# Minibinder mutations against an Alcanivorax DUF1232 domain-containing protein

Target sequence: MNPFRRQSLARAGRILQSVSASRWLATLAGQRSEKLANRLGEGAGQLKLLALMLYDWAAGRYPNLPRTTLLSITGALVYFMMPLDAIPDPILALGLLDDLGVLAKVWQQCQADIVKYQDWKQDKEGETSEQ

Starting minibinder: EDLATEEEEAKIDAVLSEEQREQYRGFEDAMYEAYKDIEDGGDEDPEIQEAMLDAMEDLAEFSNELSPGQKEAVDEYFDLFNERLQAKFEEEQQ

Structure prediction before any mutation:
């Protein structure tokens, strides 16, 4: 695990101790995800989904997320909110930063919980639709 | 810039000390600056983003030091403030 990702997870763990801080992060990450479309392409929608998951959890609307899933999704949000100046120069020089790889790992680790959230959210909106 | 109403401020003033309220206002300022930076030009200022993340971590620590009653009041106040900003940004970015 690269040090930048490790730092993101550590910061996420601290933020998760407060629902107010978590909700703040989720809101900003949701806003920034739309702006990151130039950087992430279709991954911007995935990031928005993770932000919605954290937001609904922090607001108490979806309280049943495992801590490991919360840490993974929140860590990804922190990762993309951290400024690029914080990325160690060797990672940038070697081209080791893989933004879509971070999202892919979150899906790999948390897919069941993400799908369960999507089903819940679609049911609240009166539609179950697969994309 | 403050997005709190007079009623919302009075509610916080009733439960937080002046010192706690001043610290809490610093978190609001960091939040506002982060949203403002995104809204104004789309370029991400690294100093504002780092200050924002630091403020989120500091808010979490601040909340952990509060009594249960203070924490509940802060969460309610902050949630309203956050919803107001989120709604503002949703209107601008659709």
């Amino acid at each position: 695990m690269n040090p930048f990702r490790r730092q993101s997870l550590a910061r996420a763990g601290r933020i998760l101790q407060s629902v107010s801080a978590s909700r703040w992060l989720a809101t900003l990450a949701g806003q920034r995800s739309e702006k990151l479309a130039n950087r992430l392409g279709e991954g911007a929608g995935q990031l928005k989904l993770l932000a919605l998951m954290l937001y609904d959890w922090a607001a108490g609307r979806y309280p049943n997320l495992p801590r490991t899933t919360l840490l993974s999704i929140t860590g990804a949000l922190v990762y993309f909110m951290m400024p690029l100046d914080a990325i160690p120069d060797p990672i940038l020089a070697l081209g080791l930063l893989d933004d879509l790889g971070v999202l892919a790992k979150v899906w790999q680790q948390c897919q069941a919980d993400i799908v369960k959230y999507q089903d819940w959210k679609q049911d609240k909106e009166g539609e179950t639709s697969e994309q | 810039e403050d997005l709190a109403t007079e009623e919302e401020e009075a509610k916080i003033d009733a439960v937080l000390s002046e010192e706690q309220r001043e610290q809490y206002r610093g978190f609001e300022d960091a939040m506002y600056e982060a949203y403002k930076d995104i809204e104004d030009g789309g370029d991400e200022d690294p100093e504002i983003q780092e200050a924002m993340l630091d403020a989120m971590e500091d808010l979490a620590e601040f909340s952990n030091e509060l009594s249960p009653g203070q924490k509940e009041a802060v969460d309610e106040y902050f949630d309203l403030f956050n919803e107001r900003l989120q709604a503002k940004f949703e209107e601008e970015q659709q």

Every structure and binding outcome described here was computed, and none was measured.

## D43→L, F89→E and Q93→R

The first mutant altered the binder's loop residue D43 and its helix 4 residues F89 and Q93, none of which touched the target consistently. Binding was predicted to stay about the same, so the starting design remained the parent sequence, the best so far and the basis for the next mutant.

L43 lay against target R32, and E89 hydrogen-bonded to target Q31, while R93 found no partner. E89 also sat near the target's like-charged E34, and the binder loosened around target S20, R23 and W24, so gains and losses may have cancelled.

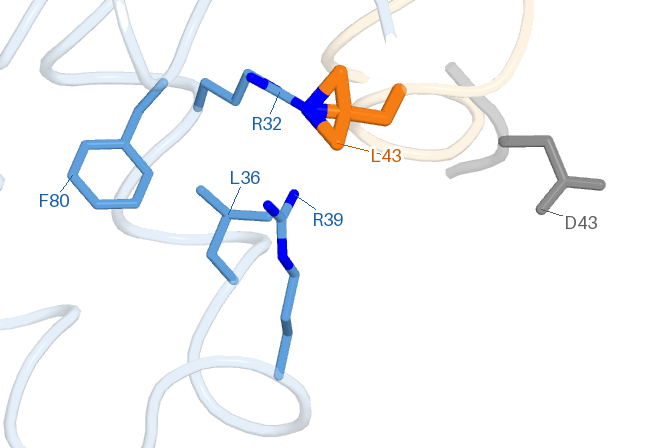
D43→L near target R32, L36, R39 and F80, with the old binder overlaid on the new pose, the old side chain gray, the new one orange and target residues blue. Throughout, dashed lines are the polar contacts of just the one model drawn; some don't hold up in repeat predictions, and the text doesn't count them.

## A55→M and N82→Y

Binder A55, in helix 3, rested on target W24, and N82, in helix 4, grazed target R23, W24 and T27. Enlarging both was predicted to diminish binding, and the pair was dropped.

M55 stayed on W24, while Y82 pressed against R23 and W24 and hydrogen-bonded to the W24 backbone. However, packing was lost at target R14, S20 and M81. The added bulk may have kept the rest of the binder from seating closely.

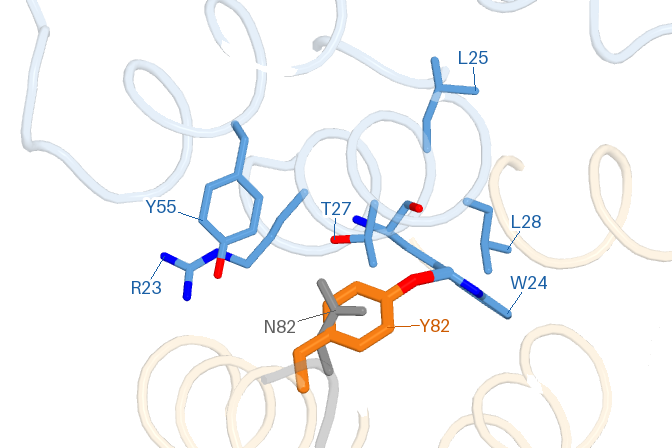
N82→Y beside target R23, W24, T27 and L28.

## E57→D, N64→R and N82→A

In the binder's helix 3, E57 lay along target R11, R14 and I15 and formed salt bridges with both arginines, while N64 hydrogen-bonded to target Q17. N82 in helix 4 lightly touched target R23, W24 and T27. This mutant was predicted to diminish binding sharply and was discarded.

The shorter D57 kept the salt bridges but no longer packed against R14 or I15. R64 touched Q17 without the hydrogen bond, and A82 only brushed R23. Glutamate's extra length may matter, though any of the three mutations could have been responsible.

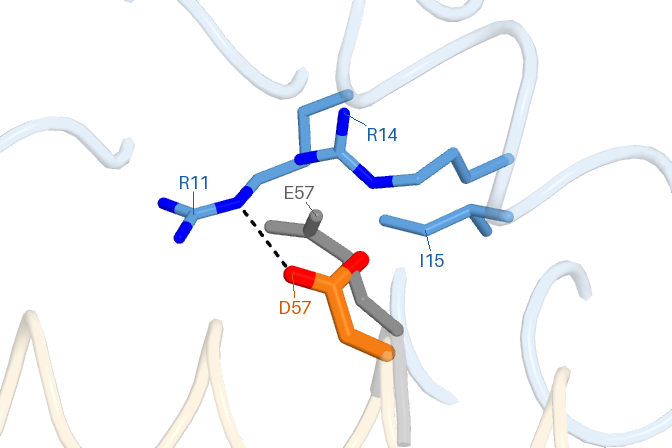
E57→D with target R11, R14 and I15.

## M52→F and A55→E

Both mutations fell in binder helix 3, where M52 contacted target L28 and M81 and A55 met target W24. Together they were predicted to diminish binding, leaving the parent sequence in place.

E55 still met W24, but F52 lost M81 and scarcely reached L28, and binder Y35 also slipped off L28. A rigid ring perhaps could not follow the surface as flexible methionine had.

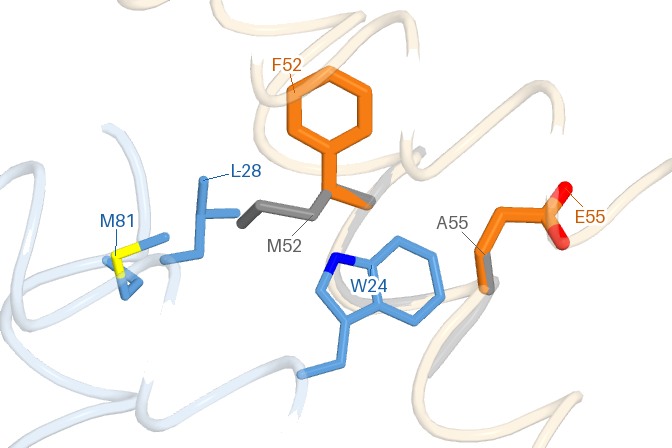
M52→F and A55→E near target W24, L28 and M81.

## Q86→R

Q86, in the binder's helix 4, sat against target T27. Arginine there was predicted to boost binding, and this mutant became the parent sequence.

R86 also sat against T27, with no new partner. The mutation was tested alone and so accounted for the gain, but the contacts did not reveal why.

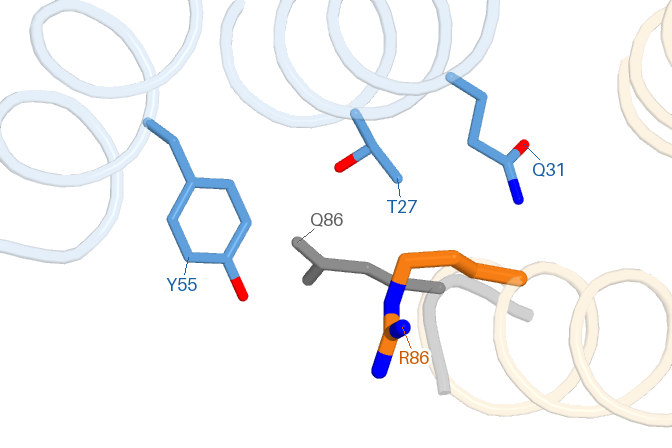
Q86→R beside target T27, Q31 and Y55.

## M56→I, D79→Q and N82→I

Binder M56, in helix 3, contacted the hydrophobic target residues I15, W24 and L25. In helix 4, D79 hydrogen-bonded to target S20 and formed a salt bridge with target R23, and N82 skimmed R23, W24 and T27. The combination was predicted to boost binding, and all three mutations were carried forward.

I56 kept methionine's partners and added target A21. Q79 gave up the S20 bond and the salt bridge, but hydrogen-bonded to R23 and touched target A59. I82 settled against R23 and T27, and binder F27 and A30 closed on W24. Better nonpolar packing around the tryptophan was a plausible cause, although no single mutation could be credited.

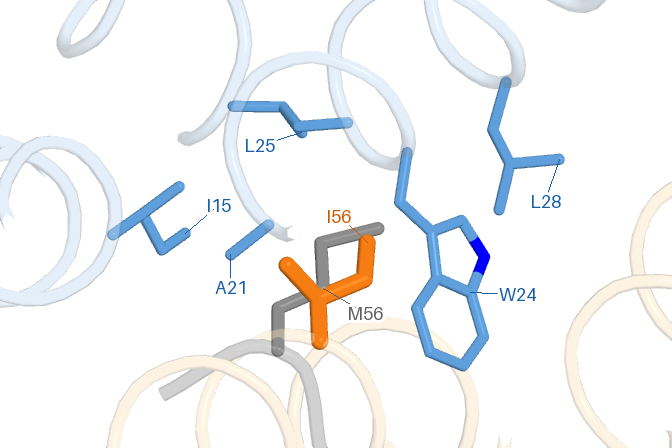
M56→I among target I15, A21, W24, L25 and L28.

## A34→G, A55→K and Q79→H

Binder A34, in helix 2, touched target L28, and A55, in helix 3, touched target W24. Q79, in helix 4, hydrogen-bonded to target R23 and reached target A59. Predicted binding was essentially unchanged, and the mutations were not kept.

G34 largely lost L28, K55 stayed on W24, and H79 contacted R23 without a hydrogen bond. These positions seemed to have some latitude, unless opposing effects balanced out.

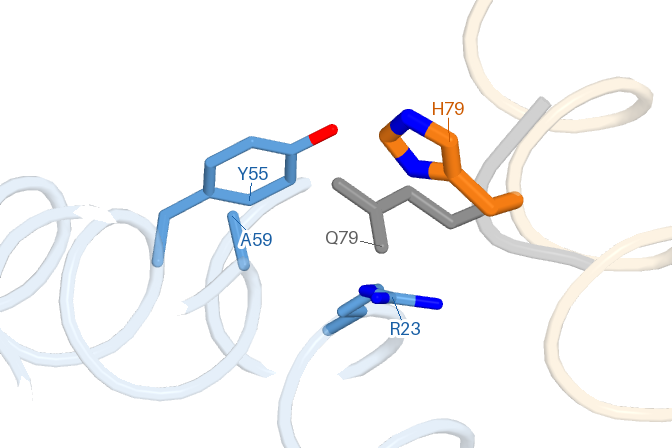
Q79→H with target R23, Y55 and A59.

## Q49→R

Q49, in binder helix 3, lay against target R32 and P83. Arginine was predicted neither to boost nor to diminish binding appreciably, so the parent sequence stood.

R49 packed against R32 and target M81, hydrogen-bonded to the M81 backbone and formed a salt bridge with target D85. Repulsion from the positively charged R32 may have offset those gains.

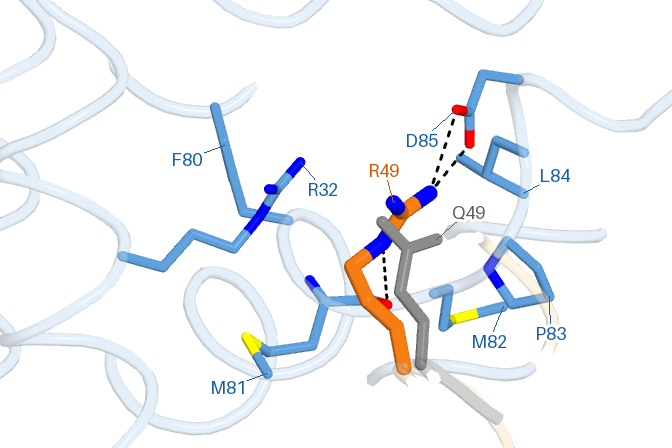
Q49→R near target R32, M81, P83 and D85.

## F27→K and A60→T

Binder F27, in helix 2, leaned on target W24, while A60, in helix 3, was in faint contact with target R14, I15, S18 and A21. The prediction was for diminished binding, and neither mutation was retained.

T60 settled against S18, but K27 hardly touched W24, and binder Y35 lost target L28. Removing an aromatic partner from the tryptophan was a likely cost, though it was not tested separately.

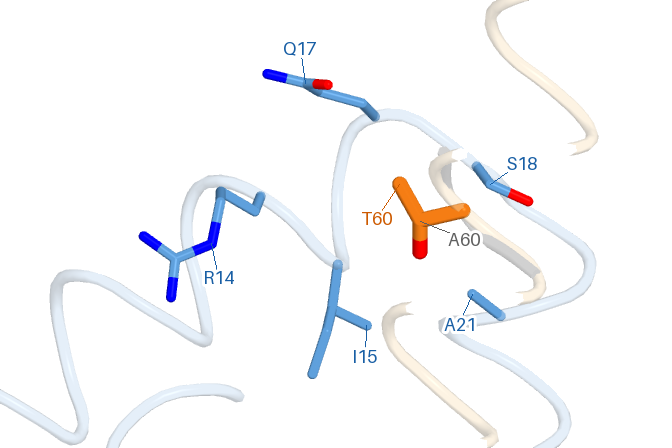
A60→T beside target R14, I15, S18 and A21.

## Q49→R and D58→A

This mutant revisited binder Q49, which touched target R32 and P83, and also changed D58, a helix 3 residue with no lasting target contact. The pair was predicted to boost binding and became the parent sequence.

R49 again met R32 and hydrogen-bonded to the backbone of target M81, now without the D85 salt bridge. Binder E44 paired with target R39, and binder L53 reached target V78. Since Q49→R alone had been neutral, D58→A appeared to make the difference, at least alongside R49. A58 had no steady target contact either, so the effect was probably indirect, perhaps through alanine's stronger preference for a helix.

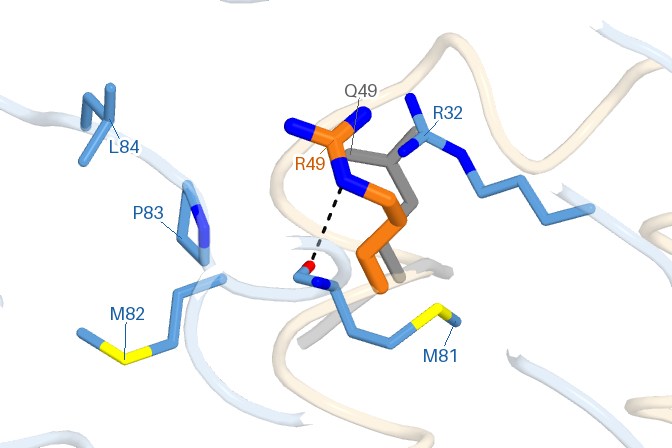
Q49→R with target R32, M81, M82 and P83.

## Y35→H and L53→Q

Binder Y35, in helix 2, covered target T27, L28 and Q31, and its backbone hydrogen-bonded to Q31. L53, in helix 3, contacted target R11, V78, M81 and M82. A steep fall in binding was predicted, and the mutant was set aside.

The binder could no longer be placed reliably, so no new contacts could be assigned. Weakening two largely nonpolar contact patches at once may have left too little to anchor it.

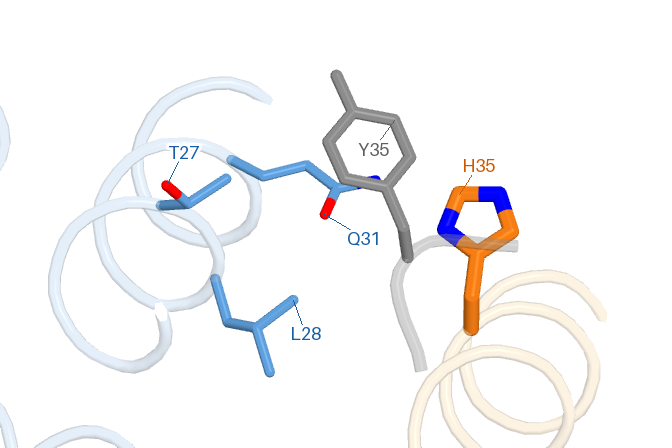
Y35→H overlaid on the earlier design's pose, with target T27, L28 and Q31.

## E50→K and L59→F

In binder helix 3, E50 formed a salt bridge with target R11 and touched target P83, while L59 rested on target S20 and W24. These mutations were predicted to diminish binding greatly and were not adopted.

The binder shifted, leaving K50 without a steady partner and F59 on target V78. Reversing the charge that faced R11 could have dislodged it, though the larger ring may have contributed.

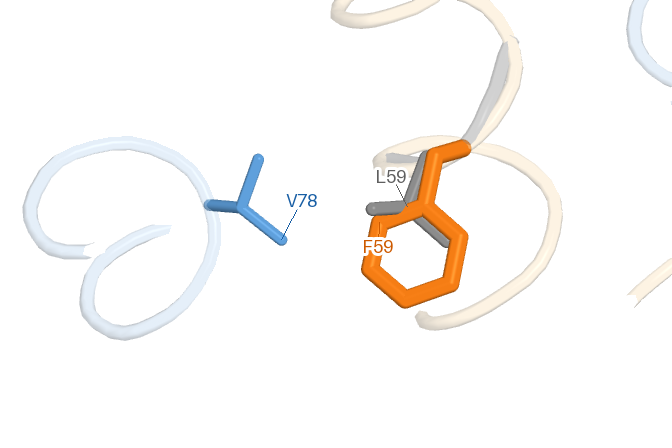
L59→F near target V78, with the old binder overlaid on the new pose.

## M52→A, L53→K and E57→N

Along binder helix 3, M52 touched target L28, L53 met target R11, V78, M81 and M82, and E57 contacted target I15 and paired with R11 and R14. Predicted binding diminished severely, so the parent sequence was kept.

A52 barely reached L28, K53 lost V78 and M81, and N57 touched only R11, without a salt bridge. Losing hydrophobic packing and charge pairing together probably explained the size of the drop.

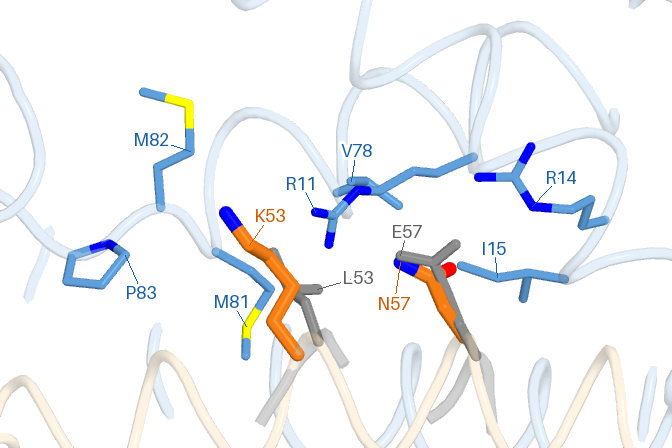
L53→K and E57→N near target R11, R14, I15, V78, M81 and M82.

## F27→W and M31→K

In binder helix 2, F27 met target W24, and M31 stretched across target W24, T27 and L28. This mutant was predicted to diminish binding markedly and went no further.

W27 had no stable contact, and K31 retained only W24. Binder A34 and Y35 also came off L28, suggesting that the added bulk, the charge or both had lifted helix 2 from a mostly nonpolar surface.

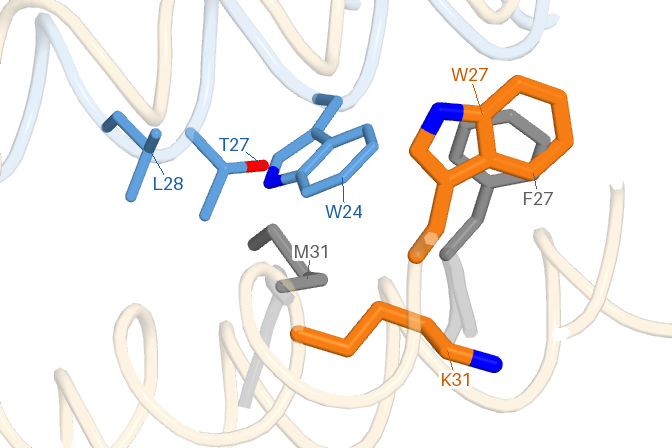
F27→W and M31→K beside target W24, T27 and L28.

## E50→M and Q79→S

Binder E50, in helix 3, paired with target R11 and touched target P83, and Q79, in helix 4, hydrogen-bonded to target R23. The prediction showed greatly diminished binding, and both mutations were dropped.

The binder took a different pose in which neither new residue held the target. Histidine had been tolerated at 79, whereas both mutants lacking E50 had fared badly. That cast suspicion on the lost salt bridge, although serine may also have been too short.

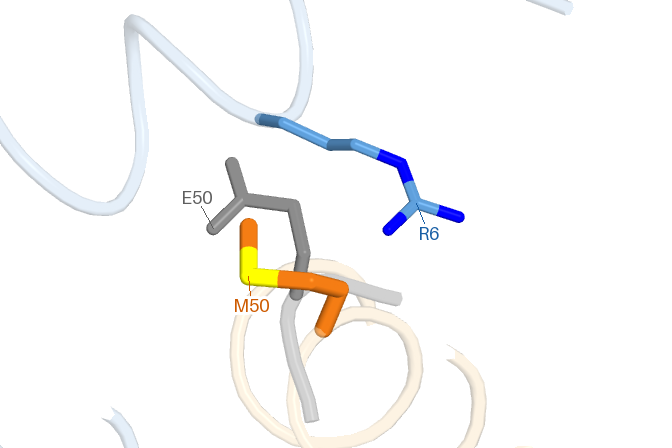
E50→M near target R6, with the old binder overlaid on the new pose.

## M52→L

M52, in binder helix 3, rested against target L28. Leucine alone was predicted to diminish binding drastically, so methionine stayed.

The binder docked differently, with L52 against target W57. Along with the phenylalanine and alanine mutants, this suggested that the position needed a long, flexible, unbranched side chain as well as hydrophobicity.

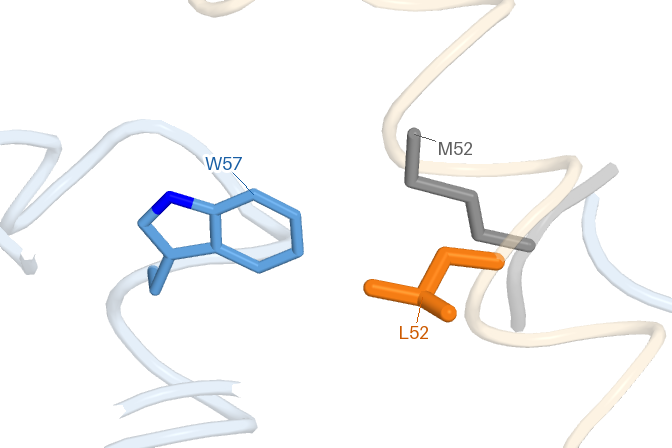
M52→L beside target W57, with the old binder overlaid on the new pose.

## D75→Y

D75, in binder helix 4, touched target V19 and hydrogen-bonded to target S20. Substituting tyrosine was predicted to diminish binding heavily, and it was not kept.

The binder moved to another pose, with Y75 against target Y79. The ring presumably could not reproduce aspartate's compact hydrogen bond to S20.

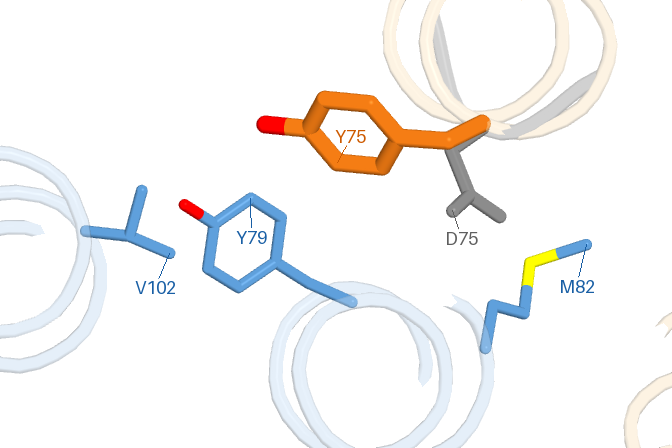
D75→Y near target Y79, M82 and V102, with the old binder overlaid on the new pose.

## L53→I and D75→S

Binder L53, in helix 3, contacted target R11, V78, M81 and M82, while D75, in helix 4, held target V19 and S20. Here the predicted loss of binding was large, and the parent sequence stayed as it was.

In the changed pose, I53 met target L25, L54 and A58, and S75 grazed target Y79 and M82. Serine may have been a poor substitute for the carboxylate, or isoleucine's branching near the backbone may have spoiled the original fit.

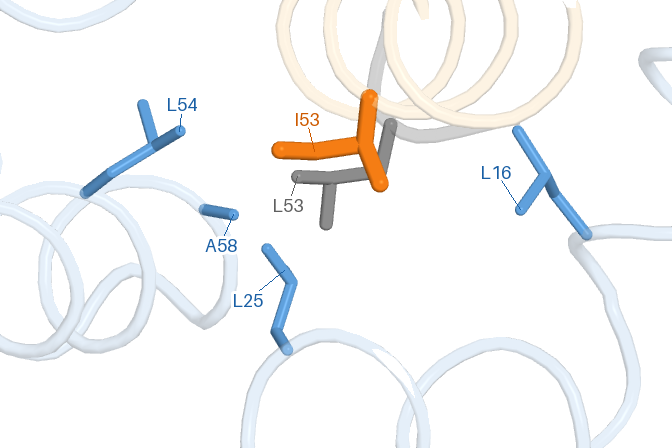
L53→I among target L16, L25, L54 and A58, with the old binder overlaid on the new pose.

## I38→H and L59→F

Binder I38, in helix 2, lay against target L28, Q31 and R32, and L59, in helix 3, against target S20 and W24. The pair was predicted to diminish binding and was left out.

F59 kept leucine's partners and added target A21, showing that the ring could fit here. H38 kept Q31 and reached target K35 but left L28, as did binder M31 and Y35. Uncovering that leucine was the likelier cost.

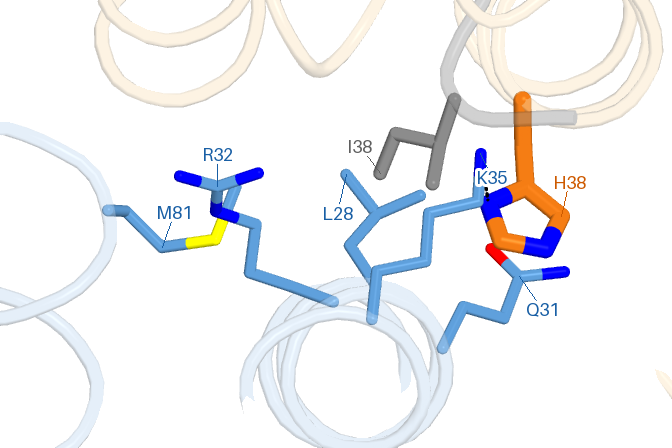
I38→H with target L28, Q31, R32 and K35.

## The resulting design

The best design came from the Q49→R and D58→A mutant and also carried M56→I, D79→Q, N82→I and Q86→R. Together, these mutations were predicted to boost binding greatly over the starting design, with a confidently modelled interface.

Final sequence: EDLATEEEEAKIDAVLSEEQREQYRGFEDAMYEAYKDIEDGGDEDPEIREAMLDAIEALAEFSNELSPGQKEAVDEYFQLFIERLRAKFEEEQQ

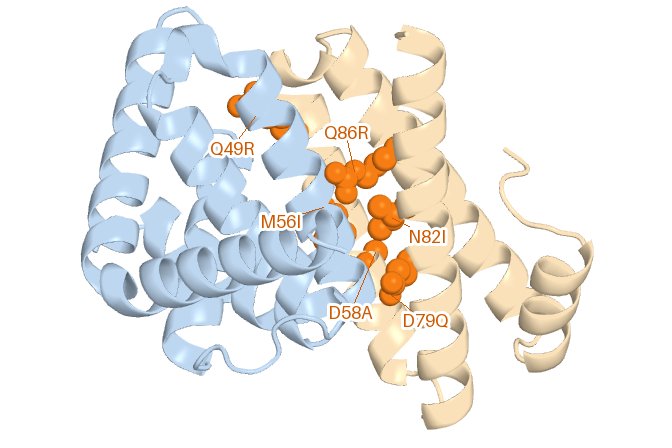
The final complex, with the target pale blue, the binder pale orange and side chains that differ from the start shown as orange spheres.

## What this target wants from a binder

The predictions favored close nonpolar packing around target W24 and L28, supplied by binder F27, M31, Y35, I38, M52, I56, L59 and F78, with I82 on neighboring R23 and T27. They also favored leucine at binder position 53, against target V78, M81 and M82. Around this core, the preferred design placed binder E50, D54 and E57 against target R11, with E57 also reaching R14. Binder D75 hydrogen-bonded to target S20, and binder Q79 and E83 engaged target R23. Arginine at binder position 86 was favored, as was alanine at 58 alongside R49, though direct contacts explained neither gain.

The clearest mutations to avoid were M52→L and D75→Y, each predicted to diminish binding sharply on its own. Evidence from combined mutations also argued against replacing L53, removing the acid at 50, shortening E57, or putting lysine or histidine in place of binder F27, M31, Y35 or I38. New contacts alone were a poor guide, and the predictions favored them only when the existing packing and pose largely survived.